Scientist: The target is the biotin carboxyl carrier protein subunit of a Peptoniphilaceae acetyl-CoA carboxylase: MILRAPLPGKILRLCFKSGEEVKKGDVLCILESMKMEISISAPIGGVLQWKVDEGAVVMRGEIITAVNPR

The starting binder is a nanobody: EVQLVESGGGLVQPGRSLTLSCAASGFTVSDYFMGWYRQAPGKQRELVAAILQSSTSYADSVKGRFTISRDNAKNSIYLQMNSLRPEDTALYYCARIGSLSSDDDDVWGQGTQVTVSS

Predicted complex (target, then binder):
């Protein structure tokens, strides 16, 4: 499952490493947008693969990560 | 057809409360990043509260006073505004502003006016 940035902004923090298993509801990253910090959570459990780095500036709809169910 | 309809605005005295409602049709609110924006005269439109999945976020100017919520059964989002101040006076918009899984267009409501004046 591909996850996209819901707003343009900057990735402040990646809370997991690529290759780690996450559960539904785990906070995956913090996006700063419009002076707000937005938590992005896993919609499903699975193995996380980042497509962006911490500090990246992203556009709305840009692919940020994948979560692949086992 | 995709629509957002706001309601609940009005004239209130400082320190009072209002609840704004936003009814959505044509899409499921829980699939999207939904937010409340406001625009005061002569100022830029600003995001004041947003809800995505189970997470909520707030502008610093409204933290502790405003609460965004979602009712999936009514396909609606709400903004509970407490301890209102004159500087909260603005036109308030409900918006669909993003998705984790798609790159759909933004959707905006027509806005509901909130005026806080003694």
């Amino acid at each position: 499952m591909i996850l996209r940035a819901p707003l343009p902004g900057k990735i402040l923090r990646l809370c997991f490493k690529s290759g780690e298993e996450v559960k539904k509801g785990d906070v995956l990253c913090i996006l700063e947008s419009m002076k707000m910090e937005i938590s992005i959570s896993a919609p499903i459990g699975g193995v996380l693969q980042w497509k962006v780095d911490e500090g990246a500036v992203v556009m709305r709809g840009e692919i940020i990560t994948a979560v692949n169910p086992r | 057809e995709v629509q957002l309809v706001e309601s609940g605005g009005g004239l209130v005295q400082p320190g009072r409360s209002l609840t704004l409602s936003c009814a959505a049709s044509g899409f499921t609110v829980s699939d999207y990043f939904m937010g409340w924006y406001r625009q005061a005269p002569g100022k830029q439109r600003e995001l004041v509260a947003a809800i995505l999945q189970s997470s909520t976020s707030y502008a610093d100017s409204v933290k502790g006073r405003f609460t965004i919520s979602r009712d999936n059964a009514k396909n609606s989002i709400y903004l509970q505004m407490n301890s209102l101040r004159p500087e909260d006076t603005a036109l308030y918009y409900c918006a669909r502003i993003g998705s984790l899984s798609s790159d759909d267009d933004d959707v905006w409501g027509q806005g509901t006016q909130v005026t806080v004046s003694s």

Numbering sequentially along each chain, where do they meet?

Colleague: On the binder, Phe33 and Ile97 cover a hydrophobic patch around target Leu7, Leu47 meets target Met34 and Met36, and Asp106 forms a salt bridge with target Arg60. Binder Gln53, Ser57 and Leu100 hydrogen-bond to the target's backbone. All structures and binding effects here are computed, not measured.

Scientist: Could Ser101Tyr, in the binder's CDR3, strengthen binding?

Colleague: Yes, predicted binding improves, making this the running best. Serine only grazes target Ile2 and Arg4, whereas tyrosine rests against Met1, Leu3 and Pro43, probably burying more nonpolar surface. Binder Leu100 also gains contact with target Ile40.

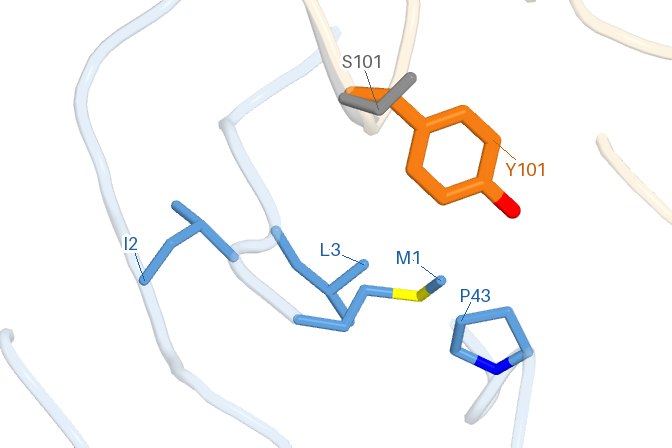
Ser101Tyr, with the old side chain gray, the new one orange, and target Met1, Ile2, Leu3 and Pro43 blue. Throughout, dashed lines are the polar contacts of just the one model drawn; the text goes by what most predictions agree on, which may be fewer bonds.

Scientist: Does binding go down with Leu100Glu, next door?

Colleague: Yes, predicted binding falls sharply. Leucine lies against target Pro6 and Ile40 and pairs its backbone with that of Arg4. The variant cannot be placed reliably, perhaps because a charge suits that nonpolar spot poorly.

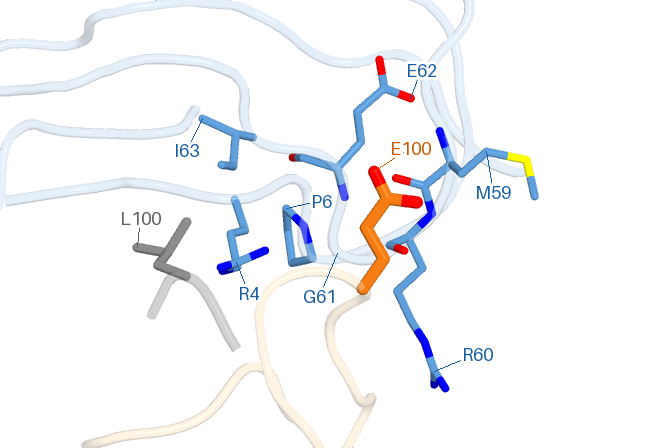
Leu100Glu laid onto the earlier pose, near target Arg4, Pro6 and Glu62.

Scientist: Is Asp104Glu, also in CDR3, likely to hurt?

Colleague: No, predicted binding stays about the same. A glancing contact with target Arg60 becomes a backbone hydrogen bond, without evident benefit, so the mutation is not kept.

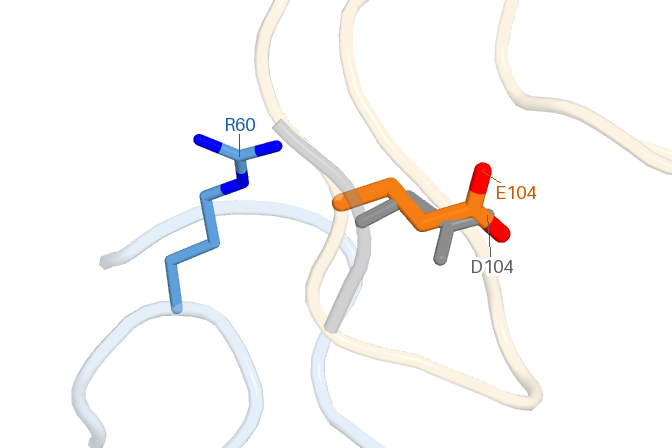
Asp104Glu beside target Arg60.

Scientist: Could Gly98Gln/Ser102Thr, in the same loop, boost binding?

Colleague: No, binding is expected to be far weaker, with no dependable pose. The original residues brush target Pro6 and Arg4, respectively. The loop may need glycine's small size or flexibility, but this round cannot separate the mutations.

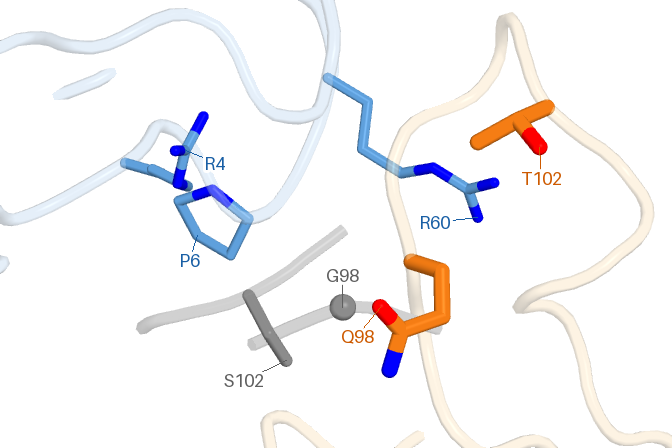
Gly98Gln/Ser102Thr laid onto the earlier pose, with target Arg4, Pro6 and Arg60.

Scientist: Does binding drop after Tyr58Phe in CDR2?

Colleague: No, modelled binding stays level. Either ring only skims target Met36, so the hydroxyl seems dispensable. The running best keeps tyrosine.

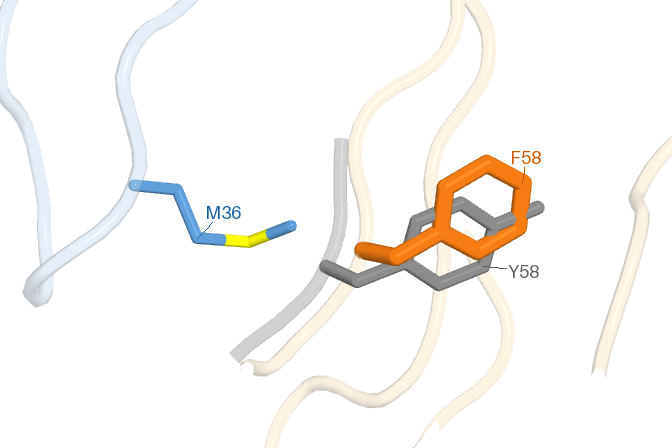
Tyr58Phe beside target Met36.

Scientist: Would Ile97Val in CDR3 harm the interaction?

Colleague: No, it is predicted to change little. The smaller valine still meets target Leu7 and adds a backbone hydrogen bond to Arg60, but is not carried forward.

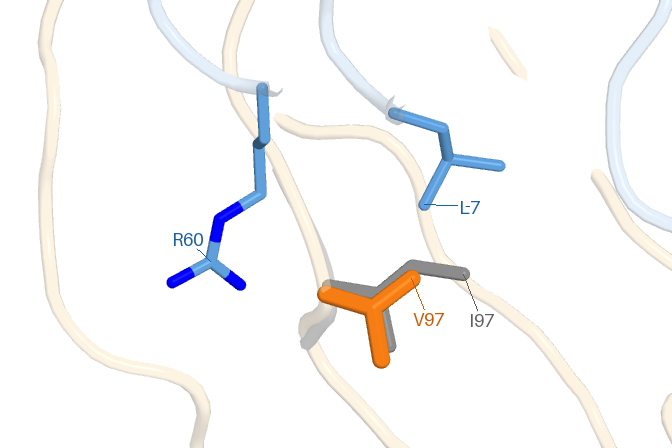
Ile97Val with target Leu7 and Arg60.

Scientist: Could Ser55Tyr/Leu100Arg tighten binding?

Colleague: No, predicted binding is much worse, and the pose is uncertain. Ser55 in CDR2 hardly reaches target Ser39, while leucine sits against target Pro6 and Ile40. Another charge at position 100 is a plausible cause, though tyrosine could contribute.

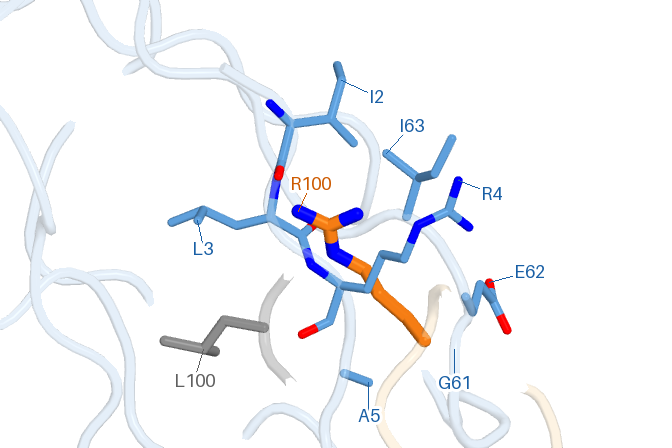
Leu100Arg laid onto the earlier pose, near target Leu3, Arg4 and Glu62.

Scientist: Does binding decline with Asp105Glu in CDR3?

Colleague: No, computed binding holds level. Aspartate has no steady target contact, and the longer glutamate only just reaches target Arg60. The running best is unchanged.

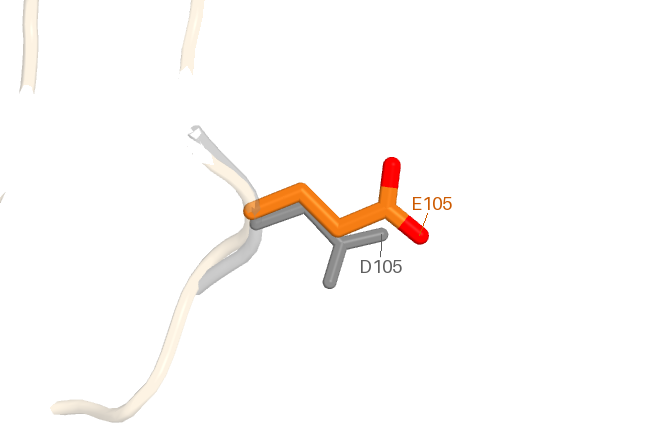
Asp105Glu, with no target residue close enough to draw.

Scientist: Is Phe33Ile/Gln53Gly likely to hurt?

Colleague: Yes, predicted binding weakens, with no reliable pose. Phe33 in CDR1 covers target Pro6, Leu7 and Ile38, while Gln53 in CDR2 leans on target Ser41 and hydrogen-bonds to its backbone. Shrinking both may remove too much support.

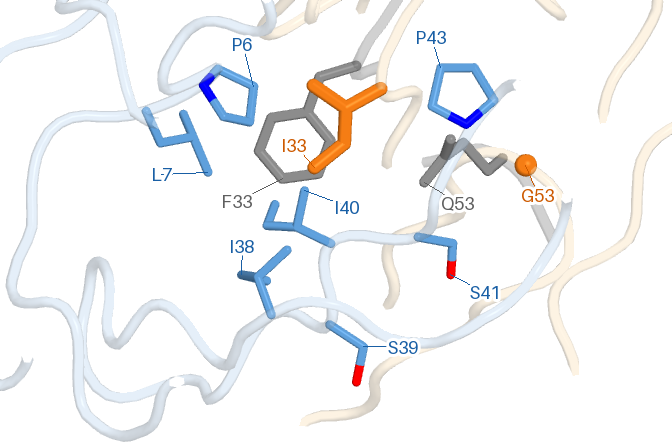
Phe33Ile/Gln53Gly with target Pro6, Leu7, Ile38 and Ser41.

Scientist: Could Ala59Thr/Ile97Val improve binding?

Colleague: No, it is expected to stay level, and neither mutation is kept. Position 59 in CDR2 remains at the fringe of target Met36, and valine again preserves contact with target Leu7.

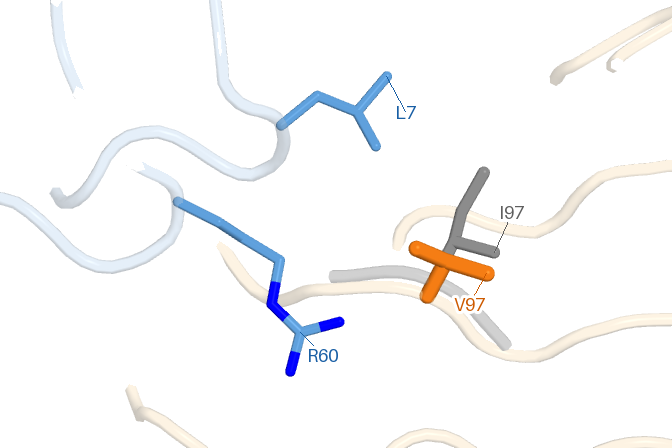
Ile97Val beside target Leu7 and Arg60.

Scientist: Does binding go down with Phe33Gly?

Colleague: No, predicted binding is about the same, although the ring's contacts with target Pro6, Leu7 and Ile38 vanish, as does binder Asp106's salt bridge. The contacts do not explain this tolerance. The running best retains phenylalanine.

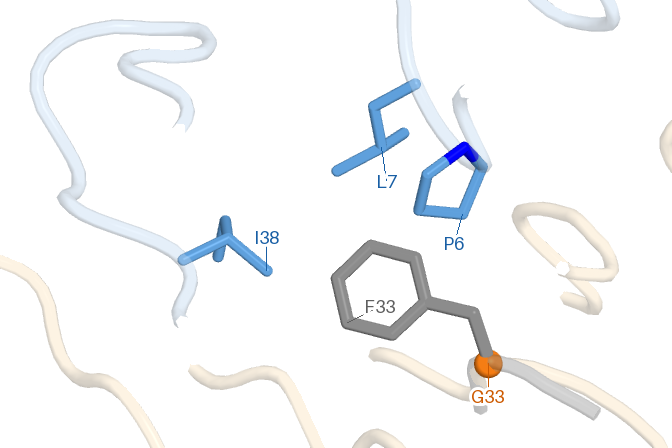
Phe33Gly with target Pro6, Leu7 and Ile38.

Scientist: Would Tyr58Ile damage the interaction?

Colleague: No, the modelled interaction holds steady. Isoleucine grazes target Met36 as tyrosine does, suggesting this peripheral position needs no ring. Tyrosine stays.

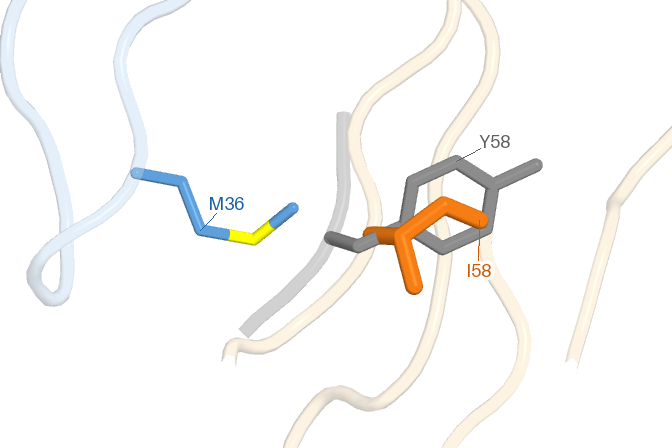
Tyr58Ile beside target Met36.

Scientist: Could Asp106Thr in CDR3 raise affinity?

Colleague: No, predicted affinity drops steeply, and no trustworthy pose emerges. Threonine cannot form aspartate's salt bridge with target Arg60. Yet Phe33Gly loses that bridge without penalty, so loop shape or local charge may also matter.

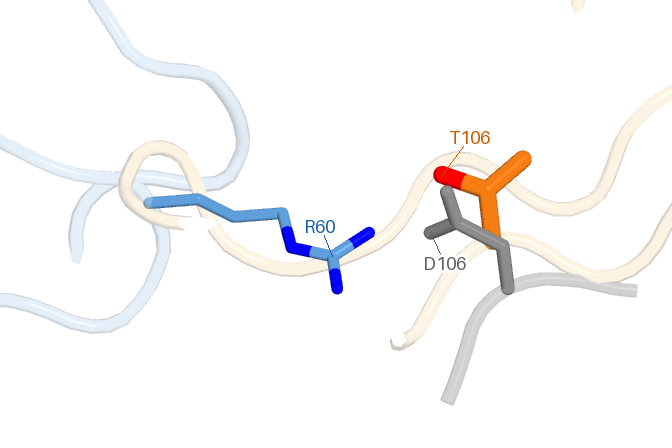
Asp106Thr laid onto the earlier pose, beside target Arg60.

Scientist: Does binding fall with Asp103Gln/Asp106Glu, both in CDR3?

Colleague: No, predicted binding rises greatly, and both join Tyr101 in the running best. Asp103 only skims target Arg60 and Gly61, whereas glutamine settles against Arg4 and Gly61. Glu106 keeps its charge but trades the salt bridge for a faint contact. Glutamine's longer, neutral side chain may fit better, but neither mutation can take sole credit.

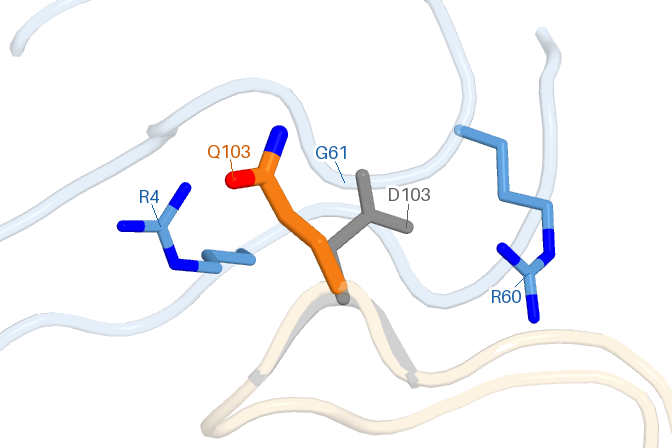
Asp103Gln with target Arg4, Arg60 and Gly61.

Scientist: Is Gly98Asp likely to hurt that design?

Colleague: Yes, predicted binding suffers badly. Aspartate presses on target Pro6 and Arg60, which glycine only brushes, and forms a salt bridge with Arg60. Binder Tyr101 gains contact with target Met1, but binder Gln103 loses target Arg4. A side chain here may distort the loop, outweighing the added contacts.

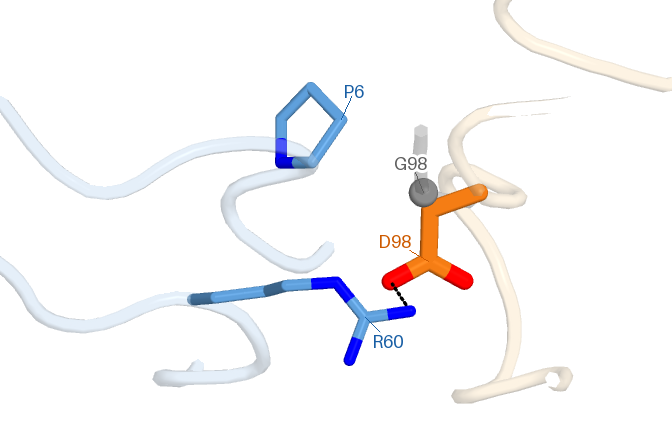
Gly98Asp with target Pro6 and Arg60.

Scientist: Could Ser102Tyr/Gln103Asp boost binding?

Colleague: No, binding is predicted to weaken. Tyrosine, like serine, scarcely meets target Arg4, while aspartate keeps target Gly61 but loses Arg4. Binder Ser57 also loses its hydrogen bond to target Glu37. This fits a useful role for Gln103 without isolating it.

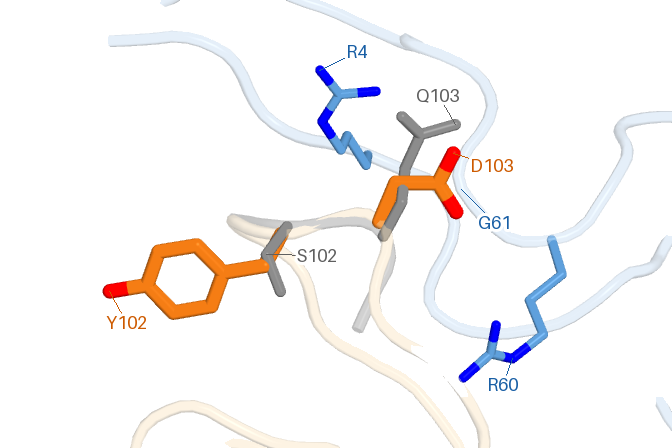
Ser102Tyr/Gln103Asp with target Arg4, Arg60 and Gly61.

Scientist: Does binding go down after Ser57Leu/Leu100Thr?

Colleague: Yes, computed binding is far poorer, with no settled pose. Ser57 in CDR2 touches target Met36 and hydrogen-bonds to the Glu37 backbone, a bond leucine's side chain cannot make. Threonine offers target Pro6 and Ile40 less nonpolar surface than Leu100 does. Either change could be responsible.

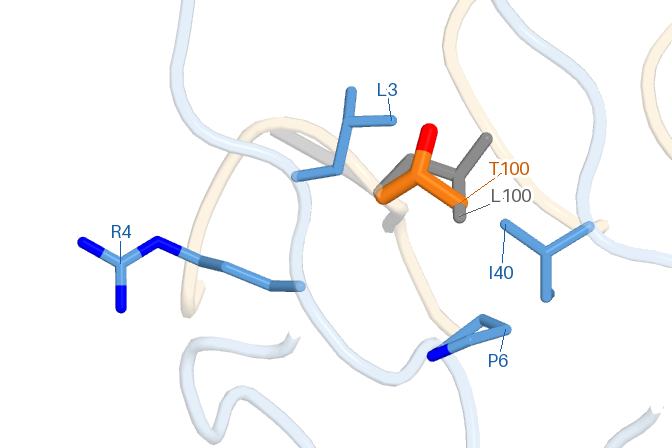
Leu100Thr with target Leu3, Arg4, Pro6 and Ile40.

Scientist: Which design ranks highest overall?

Colleague: Ser101Tyr/Asp103Gln/Asp106Glu, which has a confidently modelled interface and is predicted to bind far better than the start: EVQLVESGGGLVQPGRSLTLSCAASGFTVSDYFMGWYRQAPGKQRELVAAILQSSTSYADSVKGRFTISRDNAKNSIYLQMNSLRPEDTALYYCARIGSLYSQDDEVWGQGTQVTVSS

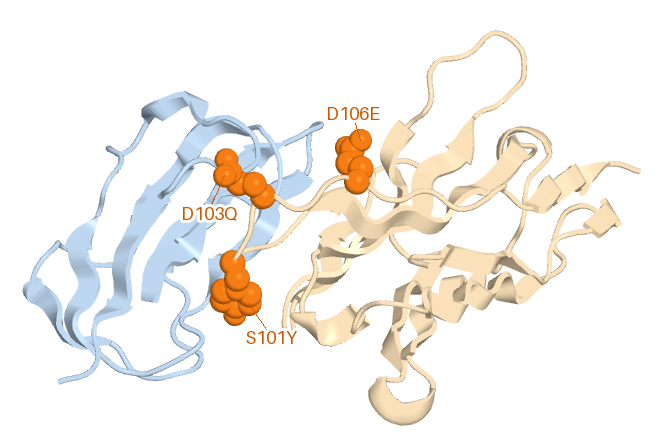
The final complex, with the target pale blue, the binder pale orange and the Ser101Tyr/Asp103Gln/Asp106Glu side chains as orange spheres.

Scientist: What does this target want from a binder?

Colleague: The predictions favor nonpolar coverage from CDR3: leucine at 100 against target Pro6 and Ile40, tyrosine at 101 against target Leu3 and Pro43, and isoleucine or valine at 97 against target Leu7. They also favor glutamine at 103, beside target Arg4 and Gly61, together with glutamate at 106.

Around that loop, the binder's polar Gln53 and Ser57 hydrogen-bond to the backbone of a target strand, while framework Tyr37 and Leu47 cover the patch around target Met34. Binder Phe33 makes hydrophobic contacts yet appears dispensable on its own, and positions 58, 59, 104 and 105 tolerate the mutations tried.

The predictions argue against a charge at binder position 100, a side chain replacing Gly98, or threonine at 106. They also give little reason to chase a salt bridge with target Arg60, since the top design does without one.